User: The target is ribosome-binding factor A from Dokdonella.

Target sequence: MADFTRSDRVAVQLRKEIAVLVHQAVRDHALPSVSVSDVEVTKDLDVAKVFVTTLLSEQSTVAVKALNEMAFEFRRELSRTLKMRRVPEIRFYYDDSVDRGERIESLLRENPPKDD

Starting nanobody, numbered sequentially: QVQLQESGGGLVQPGGSLRLSCAASGFTSSSYIIGWFRQAPGKEREFVAASFFSGLITNYADSVKGRFTISTDNAKNTVYLQMNSLNSGDTAVYYCAAKKPLKGRILIPENYDYWGQGTQVTVSS

Folding the sequences together gives this model.
Amino acid sequence: MADFTRSDRVAVQLRKEIAVLVHQAVRDHALPSVSVSDVEVTKDLDVAKVFVTTLLSEQSTVAVKALNEMAFEFRRELSRTLKMRRVPEIRFYYDDSVDRGERIESLLRENPPKDD
Amino acid sequence: QVQLQESGGGLVQPGGSLRLSCAASGFTSSSYIIGWFRQAPGKEREFVAASFFSGLITNYADSVKGRFTISTDNAKNTVYLQMNSLNSGDTAVYYCAAKKPLKGRILIPENYDYWGQGTQVTVSS
């Protein structure tokens, strides 16, 4: 209960700041147009999963790889600007909401039944 | 600390080719953007090309697009600038420089924290 609430609060705080940094990175490096759609923070607060969309789905691989290449710099900037005791590790993922909607049952890995 | 060393400059005839190398050392776990700039006598330093050190994203000035290609060898921490179809307008001292990803636009020399000493490229008949 309490751990869930903390991770949700951190996710809300990080989402705003990460969106700003992503916008800067897109502009500075002429990346494909990218938007932050969601941020999820793990219960142990070690990882922030940042889900992004691109204007064209074929741009997603390059965009996600570029953003992940900058993940250490994102974390460092967040540490400088936020007054958080510890900033989670930043990891970027493509948000394929249309495909995810069709595979919600296959996306049971958000609440995985069993992990081998 | 980051250190950059250019090599591969020289004298070449119009239409010829050269490959410049930028050897980088002193990197920590941070990613850097490697940019190439050039400065002809009496002119300001101008942007030529830039790449993520991984080679994933590349950008070129219009004046060199299609003739110059940037590439990387991560195992050797080296970035290359292949210059083809050279003309007299390409004569300049070429510098490589390193920029942290969130330190502003890639076209702006002032956003680059580390610079090599330069290598001369001369195109003459």

All structures and binding effects here are computed estimates, untested by experiment.

In the binder's CDR3, P101 touches target H29, M70 and E73, L102 touches E73, F74 and E77, and R105 lies against R27. Is P101I+L102T+R105W a gain, a loss or neutral?

Model: A predicted loss, so the starting design remains the baseline. W105 meets target D28, but I101 loses E73 and T102 loses E77. Thinner coverage of that helix may be responsible.

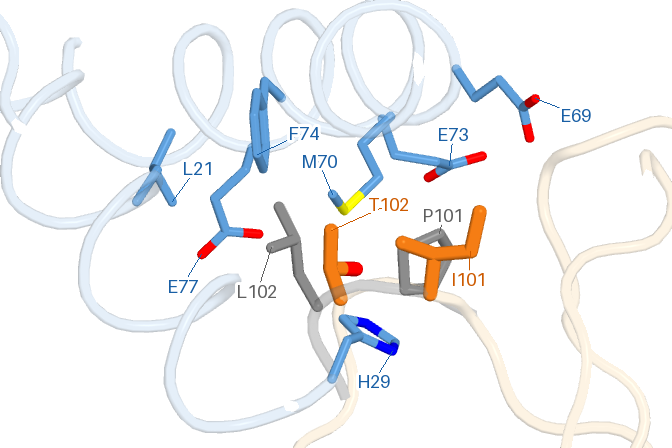
L102T and P101I near target H29, M70, E73 and F74, with old side chains gray, new ones orange and target residues blue. In every panel, a dashed line is a polar contact in that particular model; some don't hold up in repeat predictions, and the text doesn't count them.

User: Binder G104 grazes target D28. What does P101N+L102K+G104R do to affinity?

Model: It sharply reduces predicted affinity. No reliable pose emerges, perhaps because polar groups replace two nonpolar contacts.

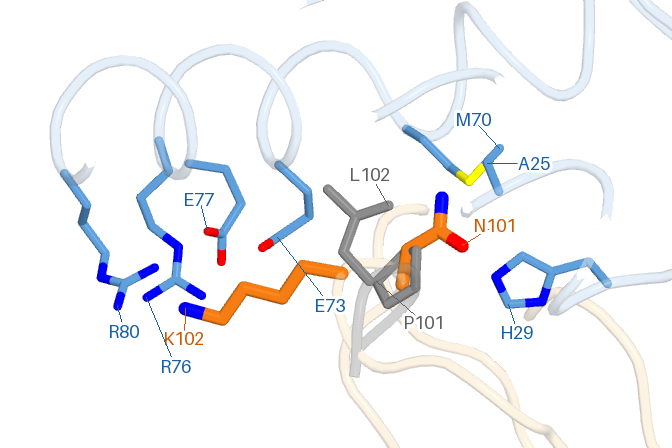
L102K and P101N laid onto the baseline pose, near target M70, E73 and E77.

User: F52 in CDR2 rests against target H29, A66, E69 and M70. What is the effect of F52Y?

Model: Negative, the prediction says. Y52 keeps only M70, although binder F53 now touches E69. The site probably has little room for a hydroxyl.

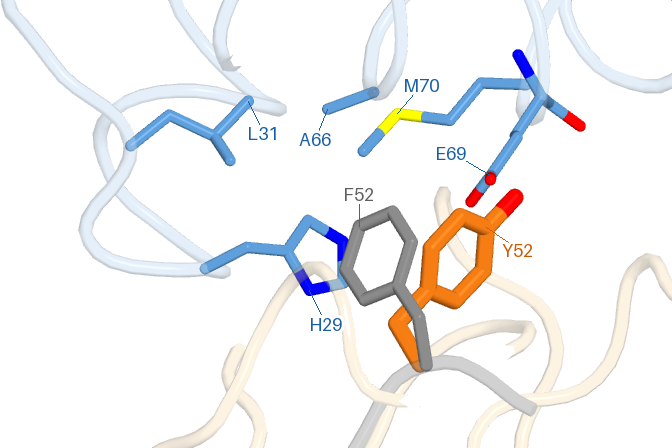
F52Y among target H29, A66, E69 and M70.

User: Consider I106Y in CDR3, where I106 makes a backbone-to-backbone hydrogen bond with target D28. Does it raise, lower or preserve binding?

Model: It raises predicted binding and becomes the baseline. Y106 keeps that bond and also lies against target H29, which likely suits an aromatic neighbor.

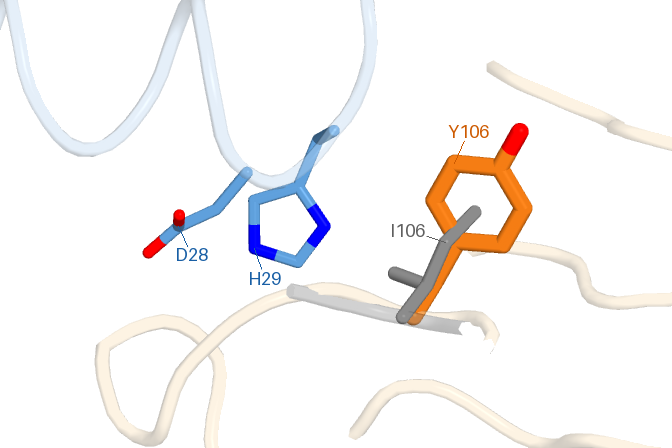
I106Y beside target D28 and H29.

User: I33 in CDR1 touches target H29, I57 in CDR2 touches L31 and A66, and G104 skims D28. Is I33S+I57E+G104A a gain, a loss or neutral?

Model: A large predicted loss, with no dependable pose. A charge beside nonpolar L31 could be costly, but the three substitutions cannot be separated.

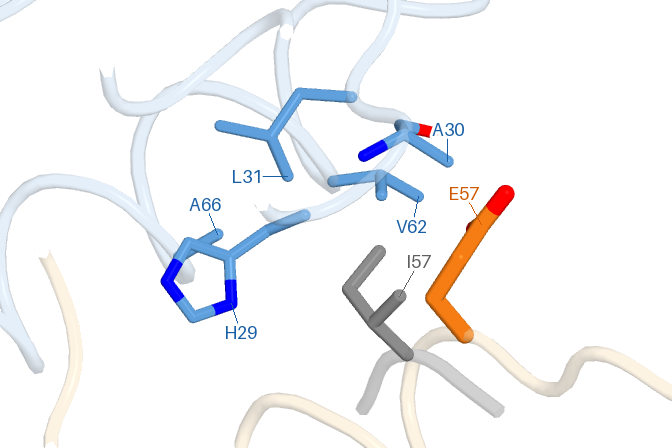
I57E near target L31, V62 and A66.

User: S30 in CDR1 brushes target E69, L56 in CDR2 touches K65 and A66, and K100 in CDR3 sits near the similarly charged R76. What does S30K+L56V+K100R do to affinity?

Model: It raises predicted affinity, and this mutant becomes the baseline. R100 forms a salt bridge with target E73 and leans on R76, V56 adds V62, and K30 still only brushes E69. Binder S31 also bonds to the E69 backbone. The salt bridge and closer fit plausibly help, though no substitution is isolated.

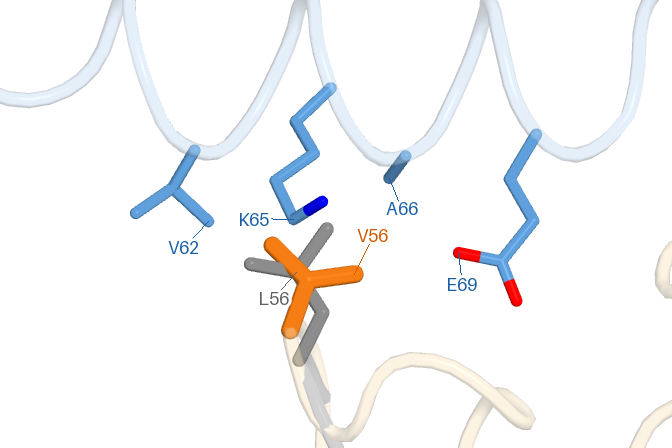
L56V against target V62, K65 and A66.

User: Binder F53 and P101 hydrogen-bond through their backbones to target E69 and H29 respectively, and P101 touches M70 and E73. What is the effect of F53W+P101L?

Model: Positive, as modeled, and both substitutions join the baseline. The new residues keep those contacts. Binder S31 switches its hydrogen bond to target E73 and I57 gains A66, while a few other contacts lapse. The loops may settle better, but the contacts offer no clear explanation.

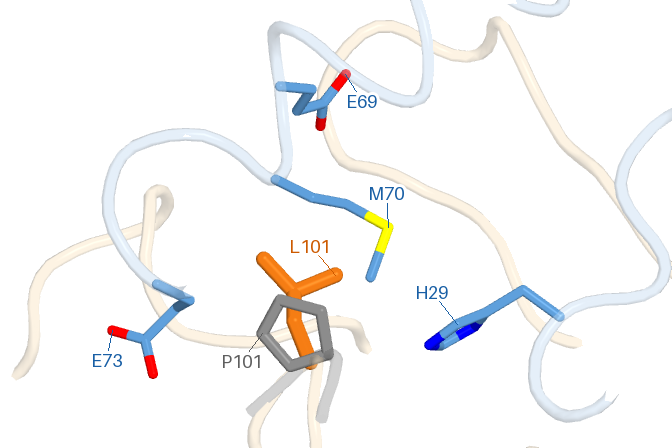
P101L beside target H29, M70 and E73.

User: Consider S31K+L102T. Binder S31 bonds to target E73, and L102 covers E73, F74 and E77. Does binding rise, fall or hold?

Model: Predicted binding falls steeply, and no trustworthy pose remains. Lysine may be too long for the serine's place despite its complementary charge, and threonine offers F74 less nonpolar surface.

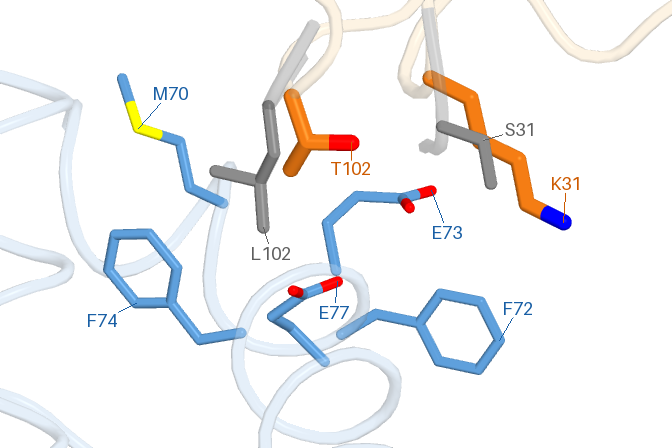
L102T and S31K near target E73, F74 and E77.

User: Binder F52, L101 and Y106 all contact target H29, and the first two also touch M70. Is F52S+L101N+Y106R a gain, a loss or neutral?

Model: A large predicted loss, leaving the pose unresolved. Stripping this much hydrophobic and aromatic surface probably undermines the center of the interface.

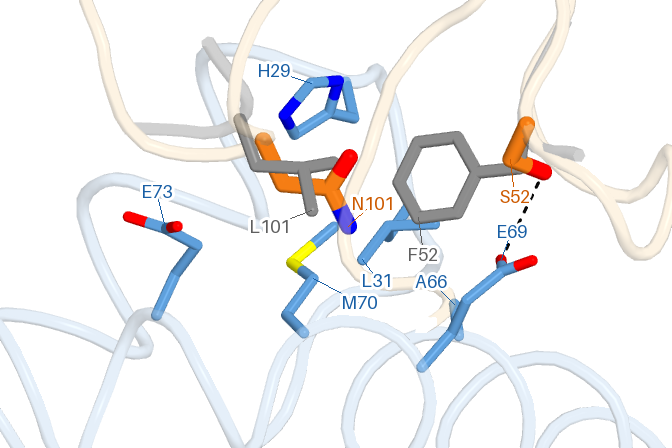
L101N and F52S around target H29 and M70.

User: Binder I33 and Y106 touch target H29, and N59 in CDR2 bonds to its backbone. What does I33Y+N59T+Y106F do to affinity?

Model: It reduces predicted affinity. Y33 and F106 keep their predecessors' contacts, but T59 makes no lasting contact. The missing hydrogen bond is a plausible cause, since threonine has a shorter reach.

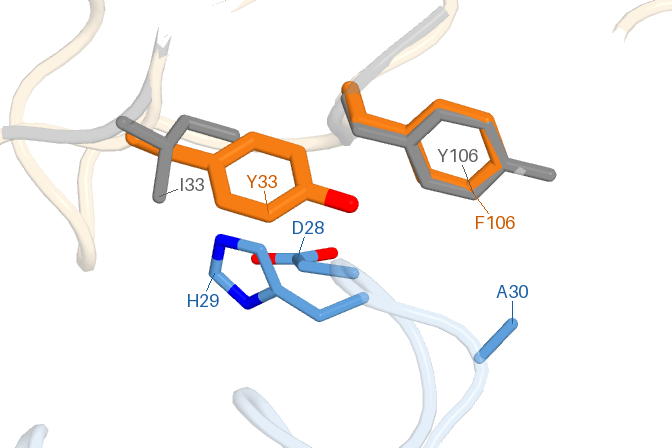
Y106F and I33Y near target D28 and H29.

User: Next to binder F52, which spans target H29, A66, E69 and M70, S54 bonds to E69 through both backbone and side chain. What is the effect of F52K+S54N?

Model: Negative, and strongly so in the prediction. K52 bonds to the E69 backbone but abandons the other three residues, N54 hardly reaches E69, and binder W53 loses its bond there. CDR2 appears to slip out of position.

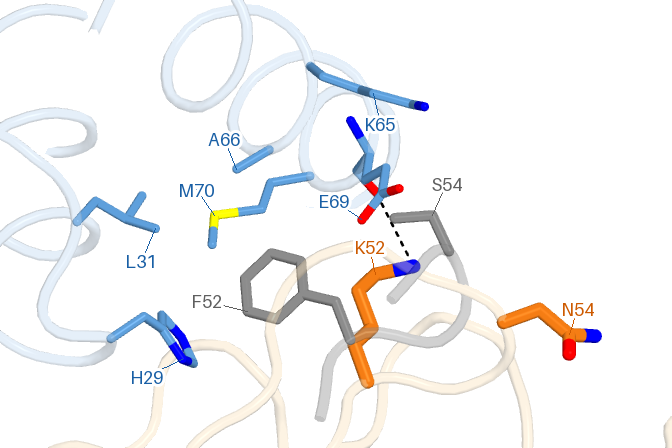
F52K and S54N near target H29, A66, E69 and M70.

User: Consider W53F+L101P+Y106I, which restores three starting residues. At present they bond through their backbones to target E69, H29 and D28 respectively. Does it raise, lower or preserve binding?

Model: It greatly lowers predicted binding. P101 and I106 keep the same partners, but F53 drifts off the target, binder S31 loses E73, and S54 loses its backbone bond to E69. The larger residues may help hold their neighbors in place.

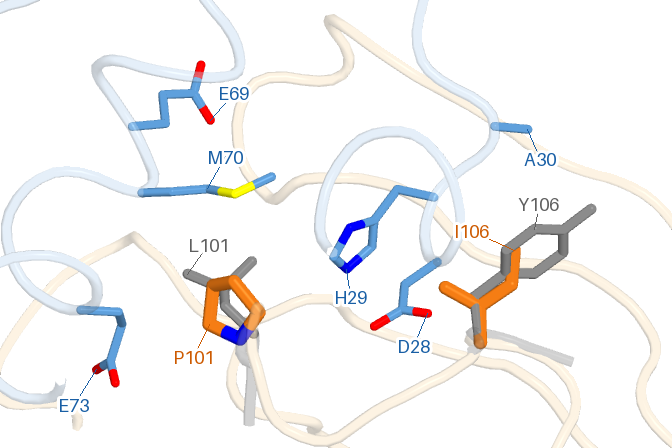
L101P and Y106I near target D28, H29, M70 and E73.

User: Binder I57 lies on target L31 and A66, and F52 also touches A66. Is F52Y+I57V a gain, a loss or neutral?

Model: A large predicted loss. Y52 gains a hydrogen bond to target H29 but leaves E69, and the shorter V57 misses A66. Binder W53 and S54 lose their backbone bonds to E69, suggesting that the loop is displaced.

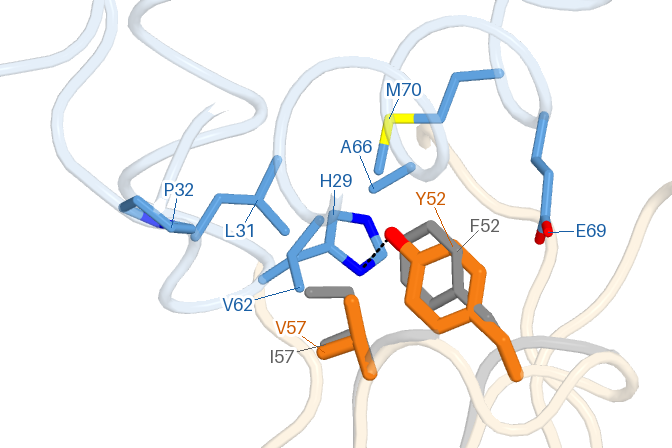
F52Y and I57V near target H29, L31, A66 and E69.

User: Binder Y106 bonds to the target D28 backbone and rests on H29. What does Y106D do to affinity?

Model: It reduces predicted affinity, even though D106 keeps both contacts and adds a hydrogen bond to H29. Losing the ring and placing an acid near D28 probably outweigh that bond.

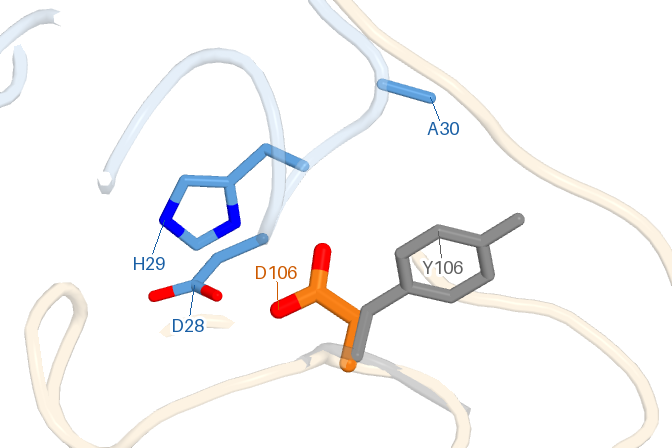
Y106D beside target D28 and H29.

User: Binder S54 bonds twice to target E69, and G104 just reaches D28. What is the effect of S54T+G104D?

Model: Negative, by a wide predicted margin. T54 keeps its side-chain bond, but both it and binder W53 lose their backbone bonds to E69. D104 sits near the like charge of D28. Crowding and repulsion could both contribute.

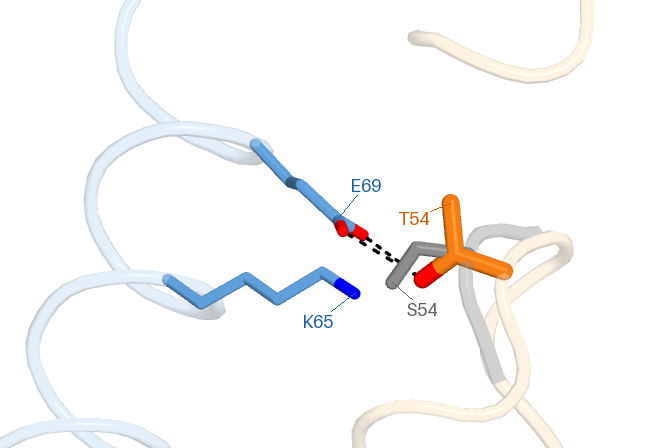
S54T beside target K65 and E69.

User: Consider G104H alone, at that glancing contact with target D28. Does binding rise, fall or hold?

Model: Predicted binding falls sharply. H104 still only skims D28, while binder R105 loses its contact there. That small change hardly explains the drop, so CDR3 may need a backbone shape that glycine allows.

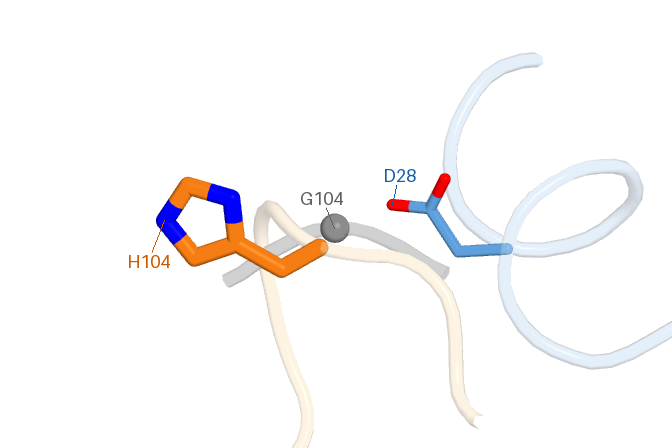
G104H beside target D28.

User: Which design is best overall, and what does this target want?

Model: The best carries S30K+F53W+L56V+K100R+P101L+I106Y. It has a confidently modeled interface and is predicted to bind far better than the start.

Final sequence: QVQLQESGGGLVQPGGSLRLSCAASGFTSKSYIIGWFRQAPGKEREFVAASFWSGVITNYADSVKGRFTISTDNAKNTVYLQMNSLNSGDTAVYYCAAKRLLKGRYLIPENYDYWGQGTQVTVSS

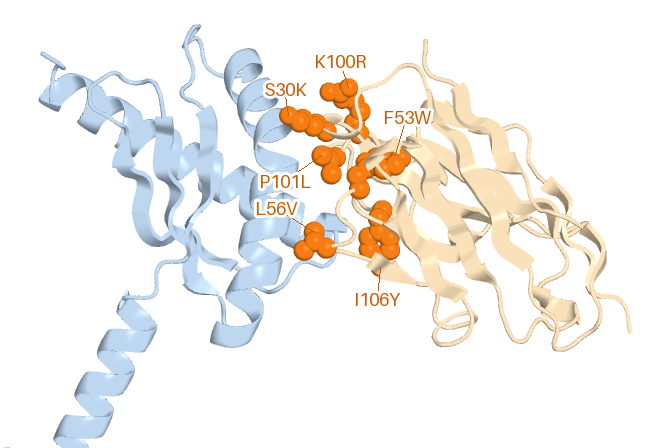
The final complex, with the target pale blue, the binder pale orange and side chains changed from the start as orange spheres.

The predictions favor surrounding target H29 and M70 with nonpolar and aromatic side chains: binder I33, F52, L101 and Y106. Binder V56 and I57 cover the patch around target L31, V62 and A66, while L102 covers F74. Polar contacts anchor this packing, with binder S54 and the W53 backbone bonding to target E69, S31 and R100 to E73, N59 to H29, and the Y106 backbone to D28.

The predictions disfavor a hydroxyl or charge at binder position 52, acids near target D28, and replacing binder G104. Mutants that make positions 57, 101 or 102 polar, or enlarge S31 or S54, also fare worse, though those substitutions appear only in combinations.